The target is the MTTase N-terminal domain of the ribosomal protein uS12 methylthiotransferase RimO from Thermotoga maritima.

Target sequence: MRVGIKVLGCPKNEADCEVLAGVLREGGHEIVFDVKDADVVVLDTCAFIEDAKRESIDEIFSFVDAKDQYGYKLVVKGCLVQRYYEELKKEIPEVDQWIGVADPEEIANAIENGTD

Starting nanobody, numbered sequentially along its chain: EVQLVESGGGLVQAGGSLRLSCAASGFTSDYYVMGWYRQAPGKQRVVVASISSSDIIYYSNSVKGRFTISRDNAKNTVYLQMNSLKPEDTAVYYCAKRLVIITDTTVRVNEYWGQGTQVTVSS

Structure prediction before any mutation:
Amino acid sequence: MRVGIKVLGCPKNEADCEVLAGVLREGGHEIVFDVKDADVVVLDTCAFIEDAKRESIDEIFSFVDAKDQYGYKLVVKGCLVQRYYEELKKEIPEVDQWIGVADPEEIANAIENGTD
Amino acid sequence: EVQLVESGGGLVQAGGSLRLSCAASGFTSDYYVMGWYRQAPGKQRVVVASISSSDIIYYSNSVKGRFTISRDNAKNTVYLQMNSLKPEDTAVYYCAKRLVIITDTTVRVNEYWGQGTQVTVSS
Repeated sequence: MRVGIKVLGCPKNEADCEVLAGVLREGGHEIVFDVKDADVVVLDTCAFIEDAKRESIDEIFSFVDAKDQYGYKLVVKGCLVQRYYEELKKEIPEVDQWIGVADPEEIANAIENGTD
Repeated sequence: EVQLVESGGGLVQAGGSLRLSCAASGFTSDYYVMGWYRQAPGKQRVVVASISSSDIIYYSNSVKGRFTISRDNAKNTVYLQMNSLKPEDTAVYYCAKRLVIITDTTVRVNEYWGQGTQVTVSS
């Protein structure tokens, strides 16, 4: 798979996504930086403070809006999902996978298997 | 109750310009996305451009570089400046708003649509 990763506003998320990128490459996937090249887009979210929640929600809808134009699957992960999984899944059905807080290896496996 | 009112549509010759306005009233939230969608005859409604409450902007490739979305928070109004119009831009243009309500325990998304404004670009 060609996988694009977007990291929102947190040094911890940046570090975790670098590890995730490494695990995906070892699994035979390619990391891409343009959504037009991606089969899957992974959006890493944050919910520590109000501004981070707003940014995460806004980015989710931005990538939802672009899905039909570029044809990628949208995977949303991280703290926002951990906190609001059931509501997000119900309210934003356009997202293909919701993954909470997990180790990068677990996240890579979930992405490969298409499981929440 | 949220209401959206579009204005600024009309008939224009190819190469011309129009500016659409969408005035929003009623309940609001710190979390929202407003945007413009269009539906040509016999086709599905598709996104044209959107702007979030944090100023994240999206454009479809068919309008990128020609259309500009902007927001005036004081007037609760979103604009679509449409330049270099082409006959394939002919459609009914709809304004939409997605309000996101987040509490400590829940997330809700409410979606609102305007009634649409016709844009016709003649060759």

Every structure and outcome here is a computed prediction, not a laboratory measurement.

Would a nanobody carrying I56Y bind the target better than the starting one, the first working design?

Result: Probably not; they are predicted to be even. In CDR2, tyrosine keeps isoleucine's packing against target D58 and E59, reaches S62 and hydrogen-bonds to E59. The extra contacts bring no evident benefit, and the working design is unchanged.

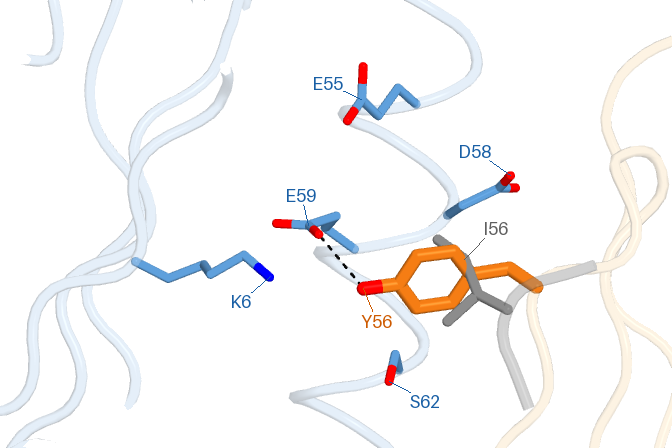
I56Y beside target D58, E59 and S62, with the old side chain gray, the new one orange and target residues blue. Dashes in these pictures mark polar contacts in a single prediction; only those that persist from model to model count as bonds in the text.

How does Y58H rate as a change to binding?

Result: Neutral, in the prediction. This CDR2 tyrosine rests on target D65 and A66 and hydrogen-bonds to Q69. Histidine instead touches and bonds to target S62, apparently an even trade. The binder keeps Y58.

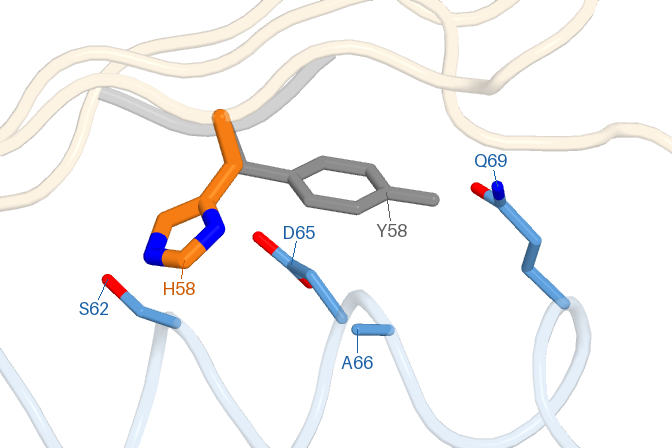
Y58H with target S62, D65, A66 and Q69.

With D104Q, would the nanobody become a poorer binder?

Result: No, it is modelled as about equally good. This CDR3 position loses its salt bridge to target R83 but keeps its backbone hydrogen bond there. New salt bridges from binder R98 and R108 to target E94 and E91, respectively, may compensate. The mutant is set aside.

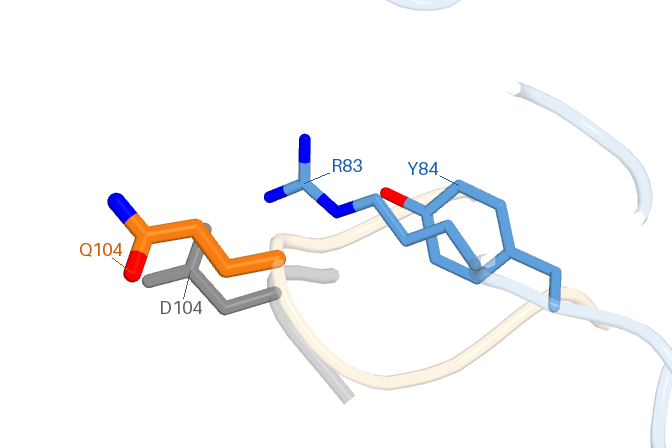
D104Q with target R83 and Y84.

Does S53H raise, lower or preserve binding?

Result: It lowers predicted binding. The CDR2 serine hydrogen-bonds to target D58, whereas histidine only grazes R54 and D58. A small hydroxyl probably fits beside this carboxylate better than a ring does, and serine stays.

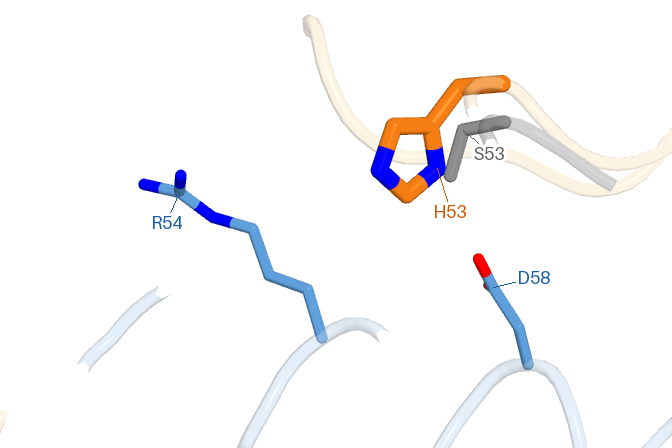
S53H with target R54 and D58.

If we make R108H, do we lose affinity?

Result: Yes, predicted affinity falls, so arginine stays. This CDR3 residue only brushes target E91, and the histidine cannot be placed reliably. The contacts do not explain the loss.

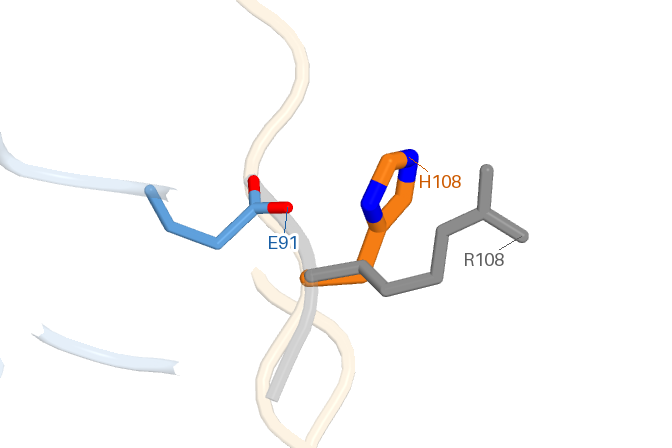
R108H with target E91.

What does R98V do to binding?

Result: It leaves computed binding about unchanged. Valine at this CDR3 position still lies against target F61 but gives up the salt bridge to D65. New bridges from binder D30 to target R54 and binder R108 to target E87 may offset that. The substitution is not kept.

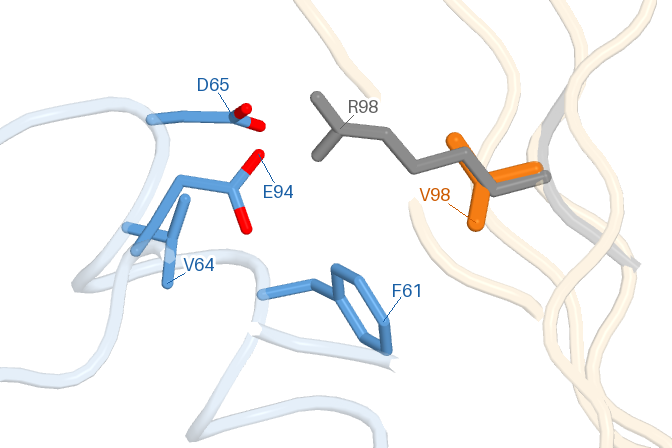
R98V with target F61, D65 and E94.

Would a Y31I+V100I+D104P mutant beat the working design?

Result: Probably not; the two are modelled as level. In CDR1, I31 loses tyrosine's contacts with target E50 and lies against R54 and I57. In CDR3, I100 still covers target I57 and F61, while P104 keeps the backbone bond to target R83 without the salt bridge. Individual effects could be small or could cancel, and none of the three is adopted here.

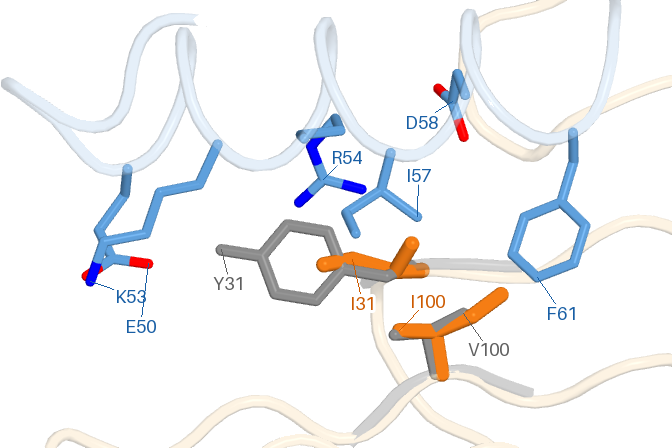
Y31I and V100I with target E50, R54, I57 and F61.

How should S54T be rated?

Result: Harmful to predicted binding, so serine remains. Threonine keeps a side-chain hydrogen bond to target D58 and touches R54, but the backbone bond to D58 disappears. Its extra methyl may disturb the close fit of CDR2. Binder D104 also loses its bridge to target R83.

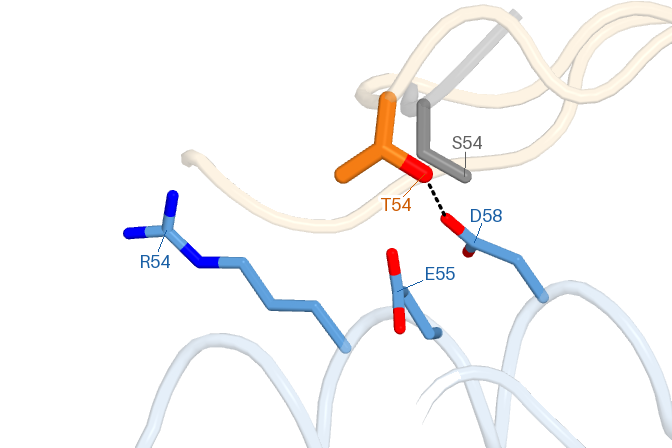
S54T with target R54 and D58.

Suppose V33Y were present: would binding suffer?

Result: No, it is expected to be about as good. This CDR1 side chain extends from target F61 to S62 and D65, hydrogen-bonding to D65. Meanwhile binder R98 loses its bridge to that aspartate, and binder S52 and N61 each lose a hydrogen bond. Gains and losses may balance, and valine stays.

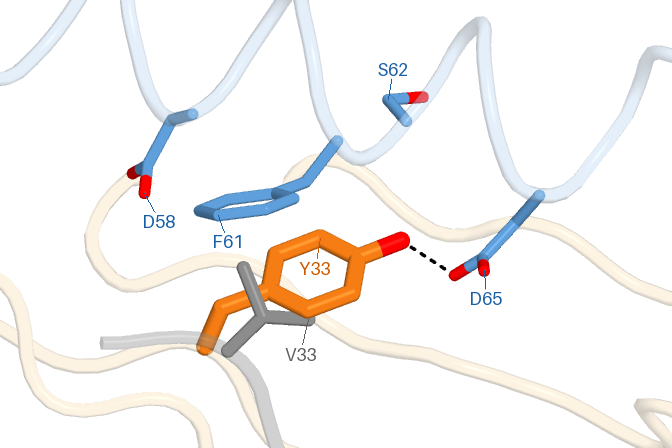
V33Y with target F61, S62 and D65.

Does V107L strengthen, weaken or preserve binding?

Result: It strengthens predicted binding and joins the working design. Valine in CDR3 touches only target Y84, while leucine also reaches E87 and L88, and binder V109 gains contact with target I92. The longer nonpolar side chain probably fills this helical surface more fully.

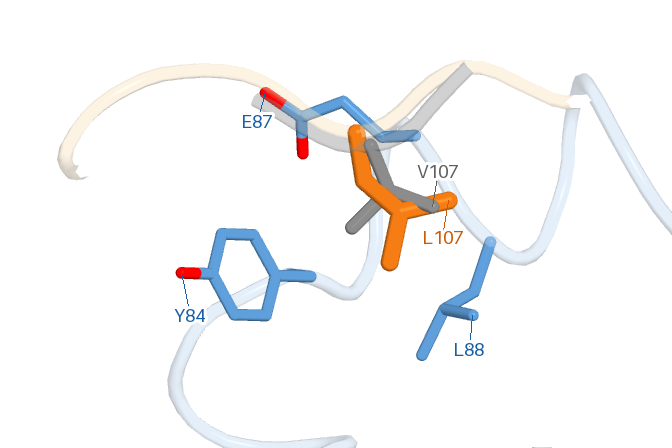
V107L with target Y84, E87 and L88.

If we now make D104P alone, is affinity lost?

Result: No, computed affinity holds. The backbone hydrogen bond to target R83 survives while the salt bridge goes, suggesting that the charge is dispensable. The working design is unchanged.

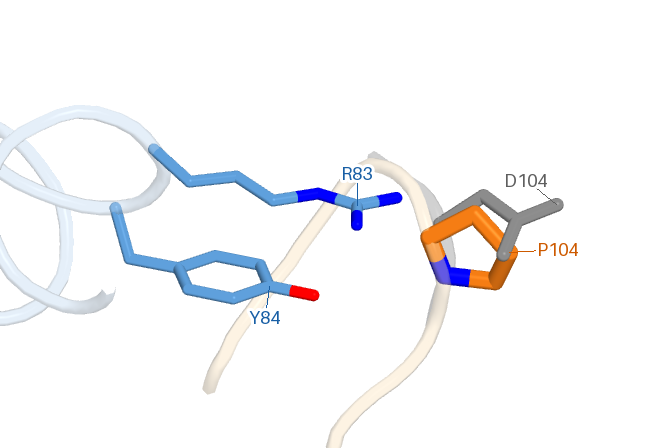
D104P with target R83 and Y84.

What effect does Y31L+S54N+D104P have?

Result: It impairs predicted binding and is dropped. Binder L31 lies against target R54 and I57, and P104 keeps its backbone bond to target R83. Binder N54 bonds to target D58 through its side chain, but its backbone bond and the bond from binder S53 are lost. The resemblance to S54T points to position 54, though this mutant does not isolate it.

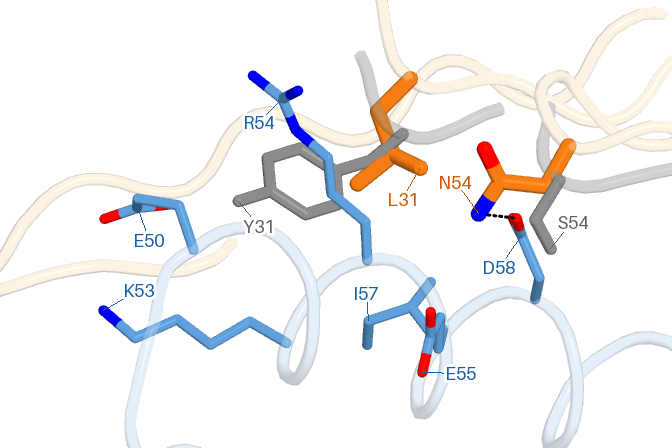
Y31L and S54N with target R54, I57 and D58.

With L107 in place, would V33Y outdo the working design?

Result: Probably not; the prediction is a tie. Tyrosine again spans target F61, S62 and D65, now hydrogen-bonding to the S62 backbone as well as D65. Binder Y31 shifts off target K53 and I57, which may offset the gain. The mutant is not retained.

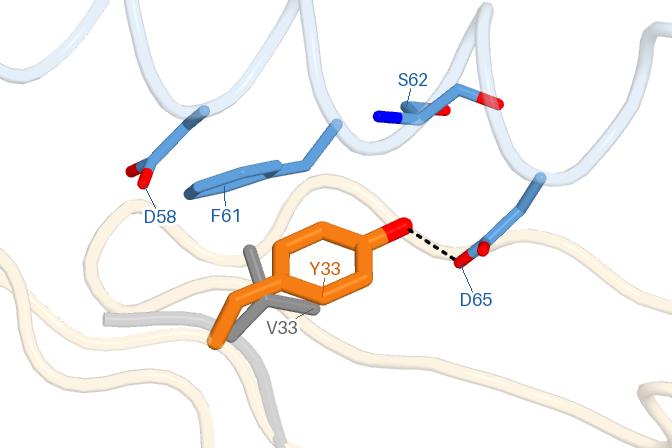
V33Y with target D58, F61, S62 and D65.

How does R98I rate?

Result: Harmful, according to the model, so arginine stays. Isoleucine keeps contact with target F61 but loses the D65 salt bridge, and binder E111 ends up near the like-charged target E94. Valine lost the same bridge harmlessly in an earlier design, so the repulsion or the lack of compensating bridges may be the difference.

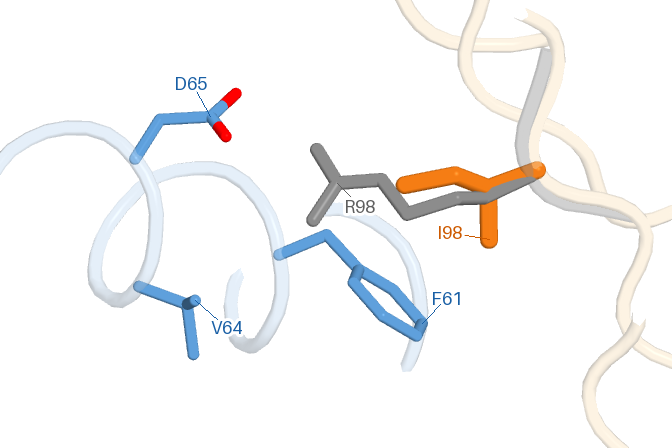
R98I with target F61, V64 and D65.

Would Y31I on its own make a poorer binder?

Result: No, it is predicted to make a better one, and it is carried forward. Isoleucine gives up the hydrogen bond to target E50 and contact with K53 but stays against R54 and I57, while binder R98 gains a bridge to target E94. A compact hydrophobic group may sit better here. The earlier tie involving Y31I had two accompanying substitutions and lacked L107.

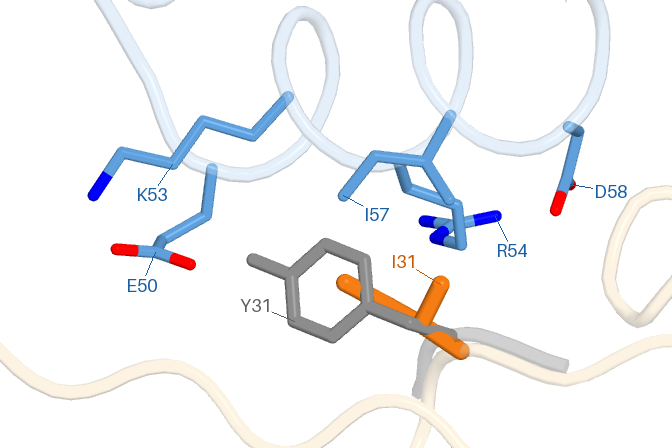
Y31I with target E50, K53, R54 and I57.

In this working design, does D104P raise, lower or preserve binding?

Result: It preserves modelled binding. Proline once more keeps the backbone bond to target R83 and forgoes the salt bridge without apparent cost. It is not adopted on its own.

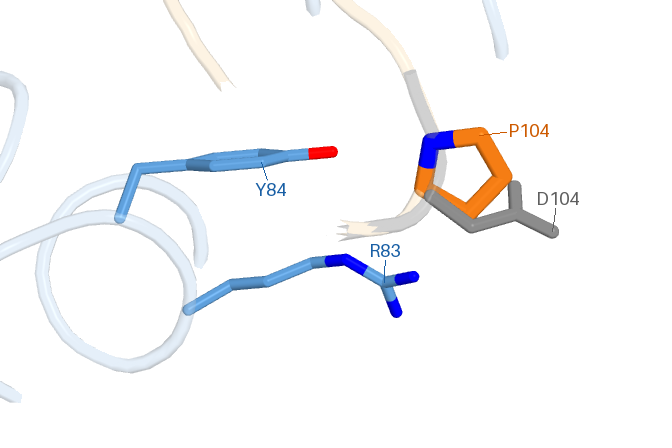
D104P beside target R83 and Y84.

Does making V33T+L99E+D104P cost affinity?

Result: No, predicted affinity rises slightly, and all three enter the working design. Binder T33 touches target F61 as valine did, CDR3 position 99 has no stable target contact before or after, and P104 keeps the backbone bond to target R83. D104P alone was neutral, but the other two are not separated, and the contacts leave the small gain unexplained.

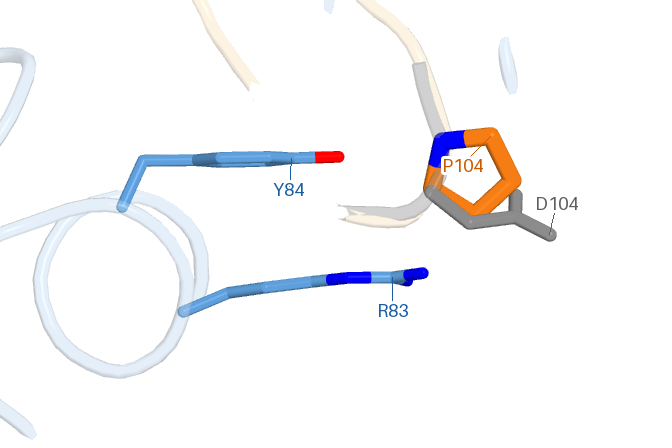
The D104P substitution with target R83 and Y84.

What does S50R do to binding?

Result: It weakens computed binding and is discarded. Arginine turns this CDR2 hydrogen bond with target D65 into a salt bridge. However, binder S52 and S53 lose their bonds to target D58, and framework V47 loses contact with target D65. Despite some new contacts elsewhere, the bulky side chain probably unsettles the serine cluster.

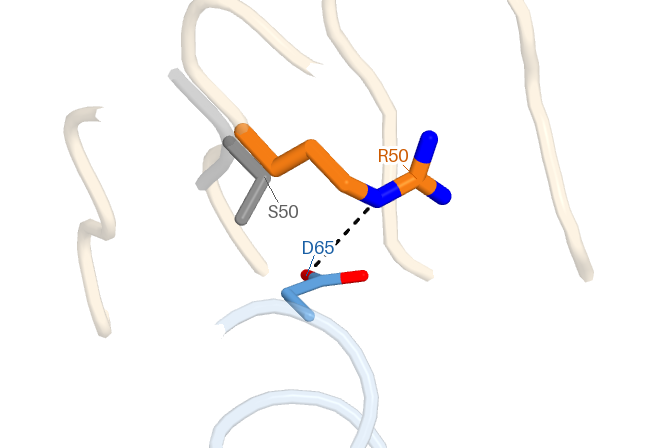
S50R with target D65.

Would an S50N mutant bind better than the working design?

Result: Probably not; they are expected to be even. Asparagine keeps the hydrogen bond to target D65 and, unlike arginine, leaves the bonds to D58 intact. A modest polar side chain seems sufficient, and serine stays.

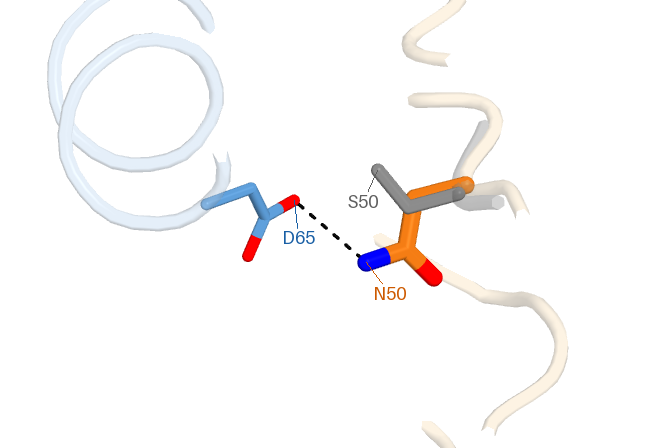
S50N with target D65.

The best design overall carries Y31I+V33T+L99E+D104P+V107L. It is predicted to bind far better than the starting nanobody, with a confidently modelled interface.

Final sequence: EVQLVESGGGLVQAGGSLRLSCAASGFTSDIYTMGWYRQAPGKQRVVVASISSSDIIYYSNSVKGRFTISRDNAKNTVYLQMNSLKPEDTAVYYCAKREVIITPTTLRVNEYWGQGTQVTVSS

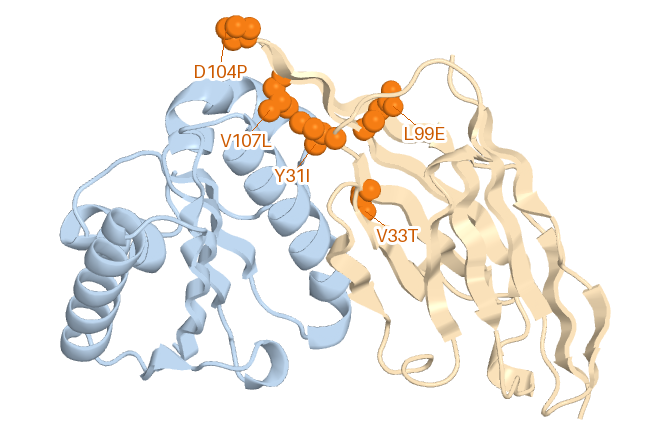
The whole final complex, target pale blue and binder pale orange, with side chains that differ from the start as orange spheres.

What does this target want from a binder?

The predictions favor small hydrogen-bonding residues facing its acidic helix: binder serines 52, 53 and 54 around target D58, and serine or asparagine at 50 for target D65. They favor aliphatic side chains on the neighbouring surfaces, most clearly binder I31 against target R54 and I57 and binder L107 against target Y84, E87 and L88. Binder T33, R98 and V100 cover target F61, with R98 also pairing with a nearby acidic residue. Binder positions 103, 104 and 109 hold target Y84, R83 and E91 through backbone bonds, and 104 accepts aspartate, glutamine or proline.

The predictions disfavor enlarging binder serines 53 and 54, or placing arginine at 50, isoleucine at 98 or histidine at 108. Tyrosine at 33 or 56 adds contacts without improving predicted binding, so a new contact is best weighed against whatever it displaces.